Researcher: The target is an AbrB/MazE/SpoVT family DNA-binding domain-containing protein from Microbacterium: MSGLLVHGPRMIGARRQLSIPRRVLVSAGIEVPGRVRFEVAEGVVCVRRAEEGEEGAQMVSKVGQLVTPPWVMQTLGVGVGGAIYARPRADAVVEVLAGSRLQFELEGAA

The starting antibody Fv, numbered sequentially along its heavy (H:) and light (L:) chains, is: VH: QVQLKQSGPGLVQPSQSLSITCTVSGFSLTRFVVHWVRQSPGKGLEWLGVIFSNGNTYYNTPFTSRLSINKDNSKSQVFFKMNSLQSNDTAIYYCARGEKNYPGIFEYWGQGTLVTVSA VL: DILLTQSPVILSVSPGERVSFSCRASQSVSSYLHWYQQRTNGSPRLLIKYAKTLVDGIPSRFSGSGSGTDFTLSINSVESEDIADYYCQQGYDIQSTFGAGTKLELK

Backbone model:
Amino acid sequence: MSGLLVHGPRMIGARRQLSIPRRVLVSAGIEVPGRVRFEVAEGVVCVRRAEEGEEGAQMVSKVGQLVTPPWVMQTLGVGVGGAIYARPRADAVVEVLAGSRLQFELEGAA
Amino acid sequence: QVQLKQSGPGLVQPSQSLSITCTVSGFSLTRFVVHWVRQSPGKGLEWLGVIFSNGNTYYNTPFTSRLSINKDNSKSQVFFKMNSLQSNDTAIYYCARGEKNYPGIFEYWGQGTLVTVSA
Amino acid sequence: DILLTQSPVILSVSPGERVSFSCRASQSVSSYLHWYQQRTNGSPRLLIKYAKTLVDGIPSRFSGSGSGTDFTLSINSVESEDIADYYCQQGYDIQSTFGAGTKLELK
Repeated sequence: MSGLLVHGPRMIGARRQLSIPRRVLVSAGIEVPGRVRFEVAEGVVCVRRAEEGEEGAQMVSKVGQLVTPPWVMQTLGVGVGGAIYARPRADAVVEVLAGSRLQFELEGAA
Repeated sequence: QVQLKQSGPGLVQPSQSLSITCTVSGFSLTRFVVHWVRQSPGKGLEWLGVIFSNGNTYYNTPFTSRLSINKDNSKSQVFFKMNSLQSNDTAIYYCARGEKNYPGIFEYWGQGTLVTVSA
Repeated sequence: DILLTQSPVILSVSPGERVSFSCRASQSVSSYLHWYQQRTNGSPRLLIKYAKTLVDGIPSRFSGSGSGTDFTLSINSVESEDIADYYCQQGYDIQSTFGAGTKLELK
């Protein structure tokens, strides 16, 4: 519904900690605390609720903090200390974006 | 039926460049990543780099100065080029496709290209 | 680099025996650990993904277990077609690494 609302920036911590606002996660049907899975869909990194018993899942804390595997940051092209943004989508996922990708998307849509 | 077909084997002189073309079918290069991996008696299986669906690349650190991966989406071809080969670069070179939603796995492999660097 | 240590180097077994292949990572790779089979003169073939998920078309005698740093590939009843080298690979980091392999041979 309101997939245009972007939250951030948030800086990636030294141990690859990433924070997504609790309300953004809940709007995508993700329990907090809970389990999530990172995916790449159509060139975009996404976070979704992990299915029961699903491998590759990460825990998200009650404050919306989670640790990313390195492949996520490498796909985004950002390092530790880099800025990321979160954007909920109607299909029950949260997109995770680098600022450069978000700027490019906004300019392309104009 | 996913297929990755590689250009044939090569004999390379020291200090020269290696070029391999990986022609893919059964999937689109706009939706999947393609990796390059080599296999040698000295180092075993060694990941070299990846080209992402959007054209971005990531290379294994020791190879960043001499490796170039490019592609042509319309021709379904991925191009591997490595410069300044030495005898310890003798290996079988593979292209391999990643999984749609996750780039850290090698679901389908090319047949391999034996590259011999003369002493 | 994330080091993957496979053991043993060689497994010699009789047909029908159960075998296990060990892979230990130098740091946690969560469940981003994948197993491959390579027969003589062949390309690697994906067997198990995400430590435990059997790939479509792979015989059910193959199974995987583990998470974090310690992983096991098992064949519950070895057949002659299983003679091959077996490799673990981590995809936790884009700079992927492989173990040195375990050779399976029949007595």

Modeller: The structures are computed rather than measured, so every effect on binding is a prediction.

Researcher: The first candidate is L:Y92F, in CDR-L3. The tyrosine hydrogen-bonds to target R16, rests on P69 and P70, and pairs backbones with W71. Would you keep it or drop it?

Modeller: Either way; predicted binding hardly shifts. Phenylalanine lies against R16 and retains the other contacts, suggesting the hydroxyl is dispensable. The starting design remains the template, our running best.

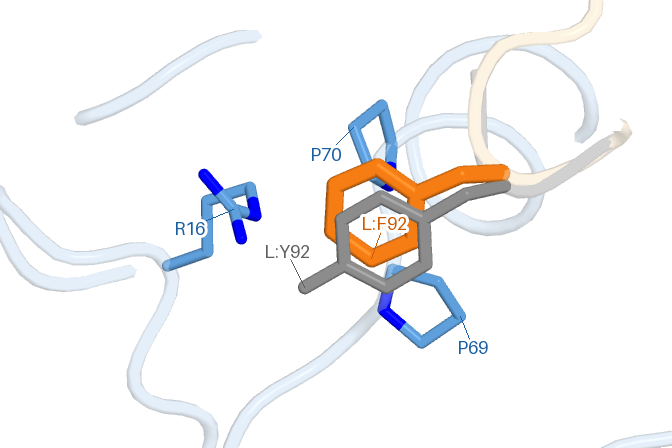
L:Y92F beside target R16, P69 and P70, with the old side chain gray, the new one orange and target residues blue. Throughout, dashed lines are the polar contacts of just the one model drawn; only those that persist from model to model count as bonds in the text.

Researcher: H:Y102 in CDR-H3 and L:I94 in CDR-L3 both touch target W71, and the isoleucine also contacts Q74. Does H:Y102D/L:I94E strengthen the hold?

Modeller: No, predicted binding gets far weaker. No reliable pose emerges. Two carboxylates probably make poor substitutes for hydrophobic groups around a tryptophan.

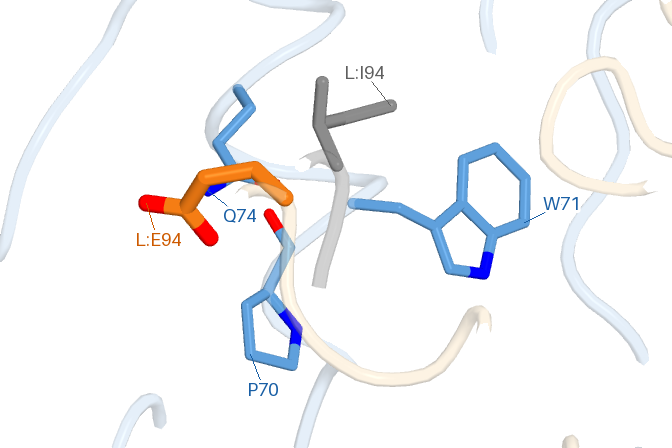
L:I94E laid onto the template's pose, near target P70, W71 and Q74.

Researcher: H:N54 in CDR-H2 has no stable target contact. Which way does affinity move with H:N54D?

Modeller: Upward in the prediction, making this the template. The aspartate finds no steady partner either, so the contacts don't explain the gain.

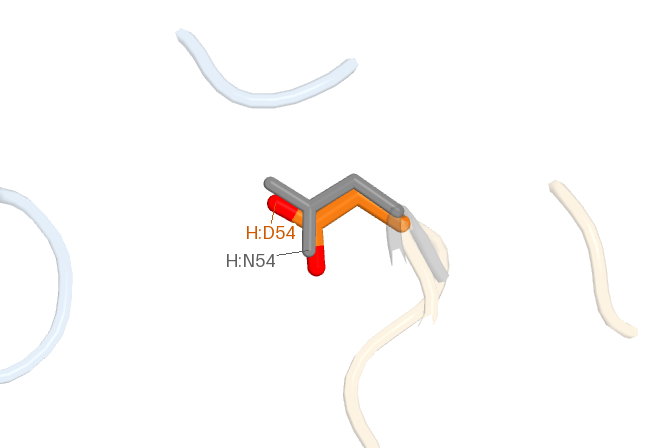
H:N54D, with no target residue close enough to show.

Researcher: Next is L:Y32F/L:Y50T/L:I94V. On the target, L:Y32 in CDR-L1 contacts Q58, P69 and W71; L:Y50 in CDR-L2 contacts R37, E55 and G56; and L:I94 holds Q74. Keep or drop?

Modeller: Drop it; modelled binding suffers. In a different pose, L:F32 retains only W71, L:T50 has no lasting contact, and L:V94 meets M73 and Q74. Losing both tyrosines' hydrogen bonds may contribute.

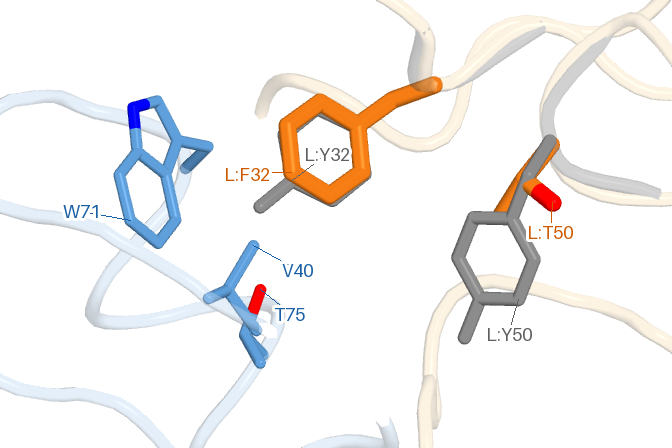
L:Y32F/L:Y50T near target V40, W71 and T75, with the template laid onto the candidate's pose.

Researcher: Does L:Y32L alone tighten binding? It replaces the tyrosine that hydrogen-bonds to target Q58 and covers P69 and W71.

Modeller: No, binding is expected to be much weaker. The pose is uncertain. Leucine is hydrophobic, but this patch probably needs the tyrosine's flat ring, perhaps with its hydroxyl.

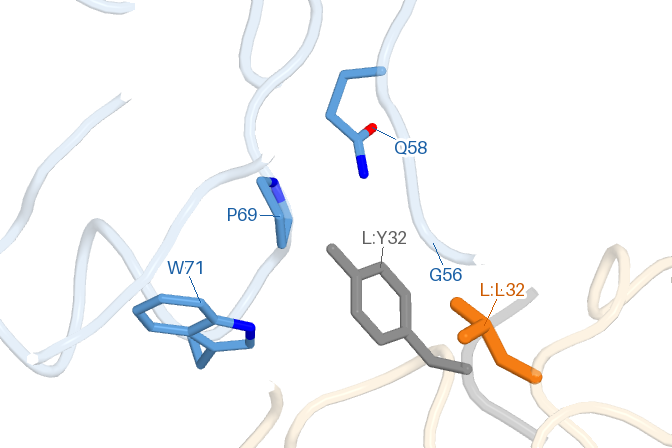
L:Y32L with target G56, Q58, P69 and W71.

Researcher: H:Y102 leans on target W71, while L:Y92 spans R16 and P69 through W71. Where does affinity go with H:Y102A/L:Y92W?

Modeller: Sharply downward, as computed. The pose shifts, H:A102 only grazes R37, and L:W92 loses the R16 hydrogen bond. H:N101 also loses its backbone bond to target V40. Uncovering W71 is a plausible cause, though the bulkier tryptophan could share the blame.

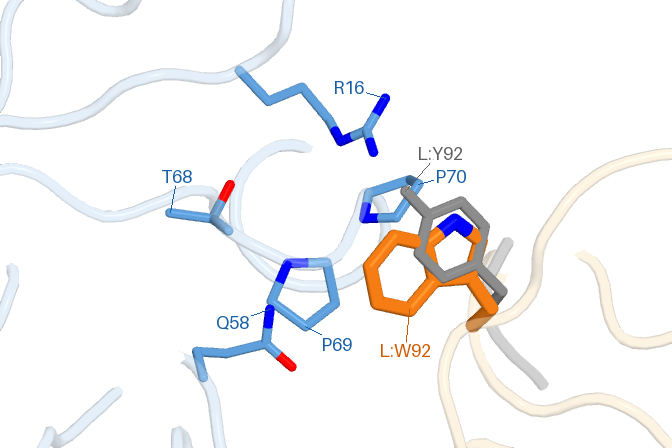
L:Y92W with target R16, Q58, P69 and P70.

Researcher: H:N101 in CDR-H3 touches target E39 and pairs backbones with V40. L:Y50 hydrogen-bonds to R37 and lies against E55 and G56. Would you keep H:N101W/L:Y50R?

Modeller: Drop it; predicted binding suffers badly. There is no dependable pose to inspect, but tryptophan might crowd the backbone pairing, and arginine might repel target R37.

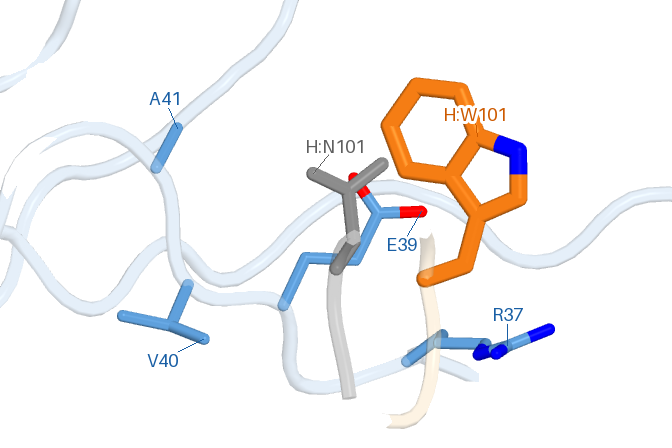
H:N101W laid onto the template's pose, near target R37, E39, V40 and A41.

Researcher: H:R31 in CDR-H1 brushes target E42, while L:Y32 and L:Y92 cover the stretch from P69 to W71. Does H:R31I/L:Y32I/L:Y92R strengthen the hold?

Modeller: No, the modelled hold is far weaker. The binder cannot be placed with confidence. Removing both rings probably costs packing, and L:R92 would bring positive charge near target R16.

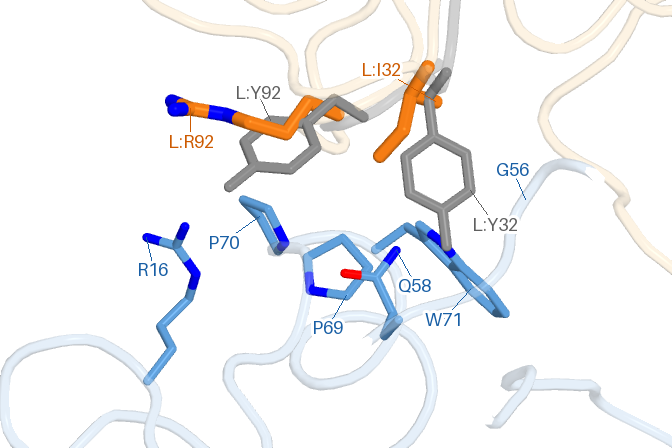
L:Y92R/L:Y32I laid onto the template's pose, near target R16, P69, P70 and W71.

Researcher: L:Y50 contacts target R37, E55 and G56, and L:G91 in CDR-L3 just reaches W71. Which direction does L:Y50R/L:G91M take affinity?

Modeller: Steeply downward in the prediction. No clear pose results. Arginine again may suit R37 poorly, or methionine may lack room where glycine fits.

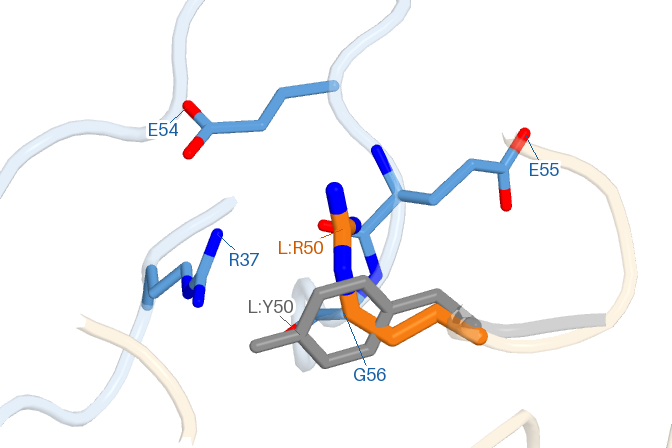
L:Y50R laid onto the template's pose, near target R37, E54, E55 and G56.

Researcher: H:N56 in CDR-H2 has no consistent contact, and H:K100 in CDR-H3 skims target V40. Keep or drop H:N56Q/H:K100E?

Modeller: Keep it; predicted binding improves, and it becomes the template. H:Q56 lightly touches Q74 and T75, H:E100 still skims V40, and L:Y50 loses its hydrogen bond to R37. These contacts leave the improvement unexplained.

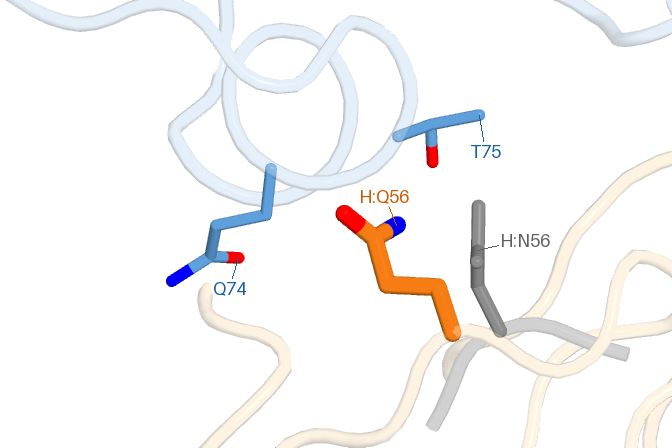
H:N56Q with target Q74 and T75.

Researcher: H:Y102 sits against target W71. L:Y32 now hydrogen-bonds to W71 while resting on it and P69. Does H:Y102H/L:Y32F improve the grip?

Modeller: No, computed binding is much weaker. The pose is unresolved. Aromaticity alone seems insufficient around W71: histidine is smaller and more polar, and phenylalanine lacks the hydroxyl. Either could matter.

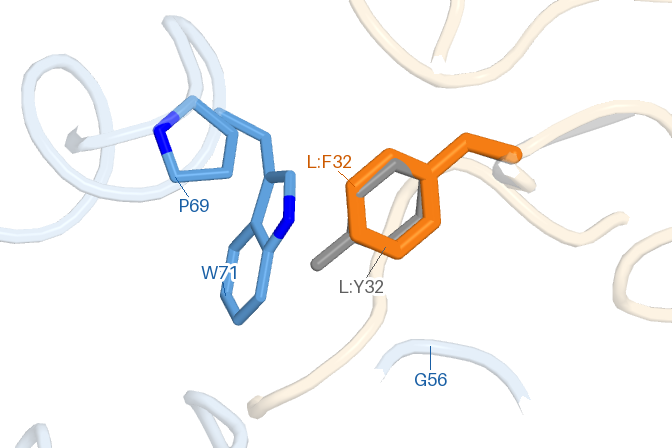
L:Y32F laid onto the template's pose, near target G56, P69 and W71.

Researcher: L:Y32 and L:Y92 cover target P69 through W71, and L:D93 in CDR-L3 touches P70 and hydrogen-bonds to Q74. How does affinity move with L:Y32L/L:Y92F/L:D93M?

Modeller: Far downward, by prediction. The binder lands elsewhere, with these residues around target Y85, G99 and F104. L:Y32L is the likeliest cause, since alone it is damaging whereas L:Y92F is tolerated, but L:D93M may contribute.

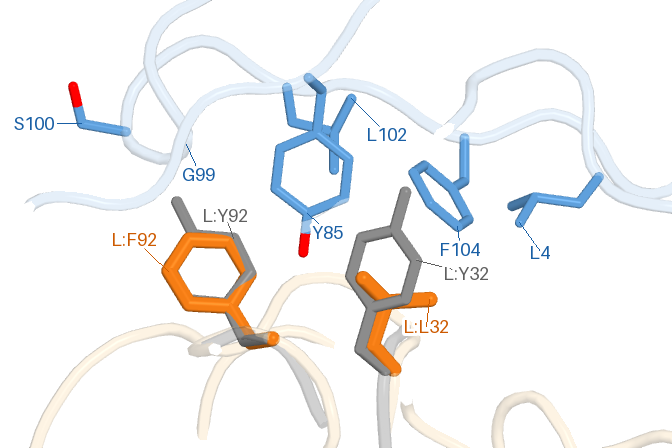
L:Y92F/L:Y32L near target Y85, G99 and F104, with the template laid onto the candidate's pose.

Researcher: L:D93E lengthens that aspartate beside target P70 and Q74 while preserving its charge. Is it worth keeping?

Modeller: Drop it; expected binding suffers. Glutamate only brushes P70, W71 and Q74, without the hydrogen bond. L:Y50 gains contact with G56, but L:S31 loses its bond there and L:K52 leaves E55. The extra methylene probably misplaces the carboxylate.

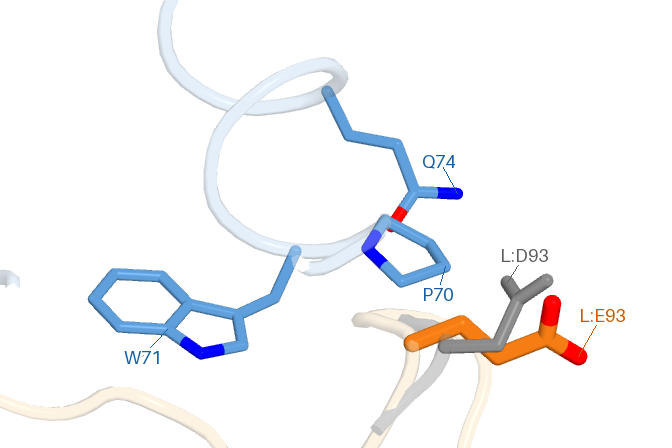
L:D93E with target P70, W71 and Q74.

Researcher: L:S31 in CDR-L1 hydrogen-bonds to the backbone of target G56. Does L:S31D strengthen binding?

Modeller: No, predicted binding stays roughly where it is, and the template stands. Aspartate keeps the bond and adds contact with E55, where like charges may offset any benefit.

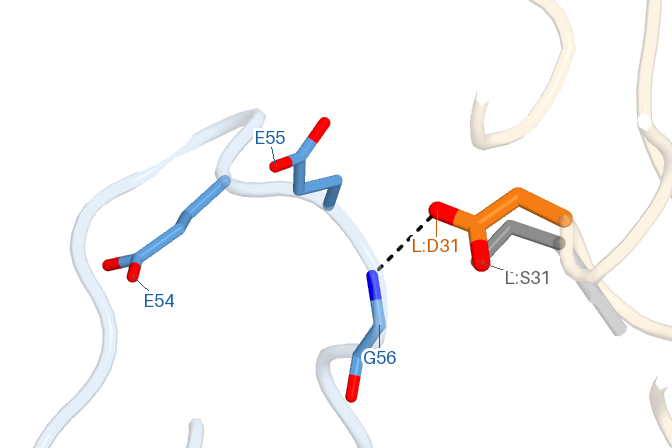
L:S31D with target E54, E55 and G56.

Researcher: L:K52 in CDR-L2 lies against target E55. Which way does L:K52G send affinity?

Modeller: A long way downward, as modelled. Glycine scarcely reaches E55. One contact hardly explains so much; losing positive charge near an acid or loosening the loop may also matter.

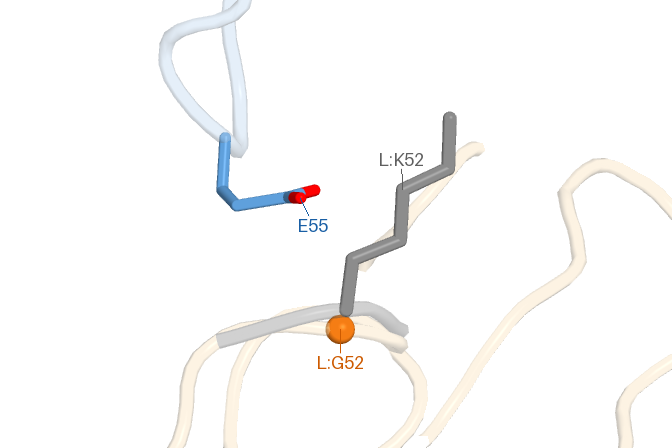
L:K52G with target E55.

Researcher: L:Y50 currently rests on target E55, and L:G91 grazes W71. Would you keep L:Y50K/L:G91E?

Modeller: Drop it; predicted binding suffers severely. No trustworthy pose appears. As with L:Y50R/L:G91M, the cause may be losing a broad ring, crowding the glycine's space, or both.

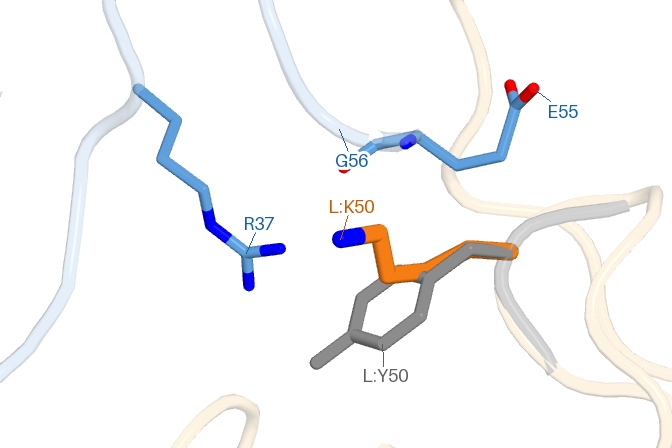
L:Y50K laid onto the template's pose, near target R37, E55 and G56.

Researcher: In CDR-H2, H:F52 touches target T75 and H:Y58 touches Q74. Does H:F52Y/H:Y58F strengthen the hold?

Modeller: Yes, predicted binding strengthens, and this becomes the template. Both rings keep their partners, and H:Y52 adds a hydrogen bond to T75. Elsewhere, H:E99 gains a salt bridge with R37, H:D54 meets G43 and L:Y50 meets G56, while L:Y32 loses its W71 hydrogen bond and L:K52 leaves E55. The new polar contacts plausibly help, though neither replacement is tested alone.

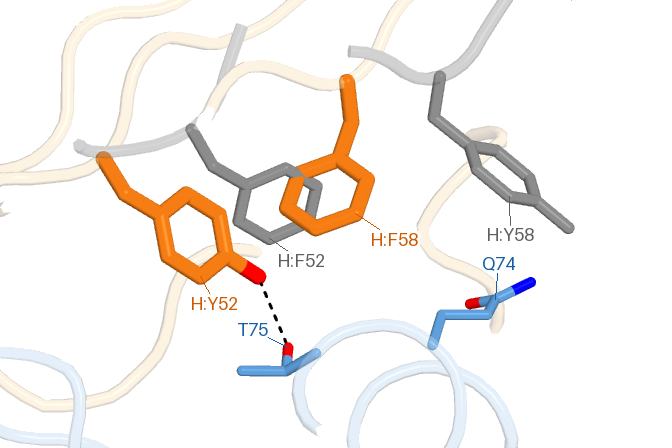
H:F52Y/H:Y58F with target Q74 and T75.

Researcher: H:V33 in CDR-H1 has no regular contact, H:N101 touches target E39 and pairs backbones with V40, and L:S31 now only grazes G56. Where does affinity go with H:V33H/H:N101R/L:S31D?

Modeller: Upward in the prediction, so all three enter the template. H:R101 keeps the V40 pairing and forms a salt bridge with E39, H:H33 brushes V40, and both L:D31 and L:Y32 hydrogen-bond to the G56 backbone. Charge pairing with E39 is a reasonable explanation, but the credit cannot be divided.

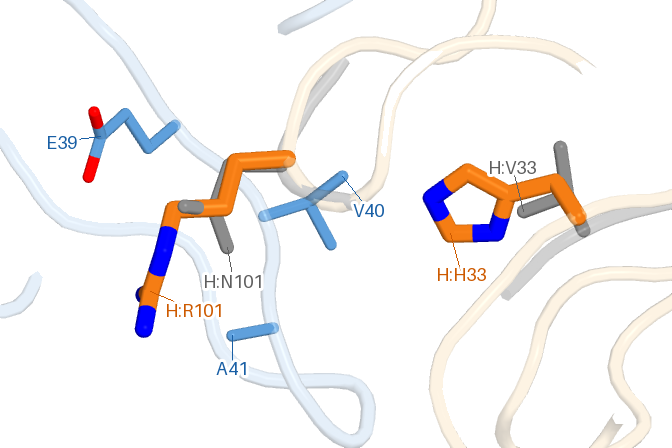
H:N101R/H:V33H with target E39, V40 and A41.

Researcher: Which design is best overall?

Modeller: That last template, predicted to bind far better than the start, with a confidently modelled interface. It carries H:V33H/H:F52Y/H:N54D/H:N56Q/H:Y58F/H:K100E/H:N101R/L:S31D: VH: QVQLKQSGPGLVQPSQSLSITCTVSGFSLTRFHVHWVRQSPGKGLEWLGVIYSDGQTFYNTPFTSRLSINKDNSKSQVFFKMNSLQSNDTAIYYCARGEERYPGIFEYWGQGTLVTVSA VL: DILLTQSPVILSVSPGERVSFSCRASQSVSDYLHWYQQRTNGSPRLLIKYAKTLVDGIPSRFSGSGSGTDFTLSINSVESEDIADYYCQQGYDIQSTFGAGTKLELK

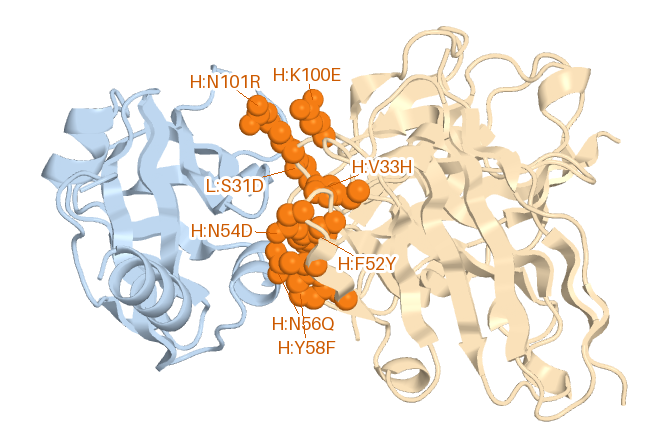
The whole final complex, with the target pale blue, the binder pale orange and side chains differing from the start as orange spheres.

Researcher: What does this target want from a binder?

Modeller: The predictions favor rings around target P69, P70 and W71: tyrosines at H:102 and L:32, supported by H:P103, and tyrosine or phenylalanine at L:92. Target Q74 and T75 suit the short acid L:D93, hydrophobic L:I94, and aromatic H:Y52 and H:F58.

Around that core, they favor complementary charges, with H:E99 facing target R37 and H:R101 facing E39 while pairing backbones with V40. L:Y50 spans target R37, E55 and G56, aided by hydrogen bonds from L:T53 to E55 and L:D31 to G56.

They disfavor leucine at L:32, glycine at L:52 and glutamate at L:93, each on its own. Replacing H:Y102 or L:Y50, or enlarging L:G91, also looks unfavorable, although that evidence comes only from combined replacements.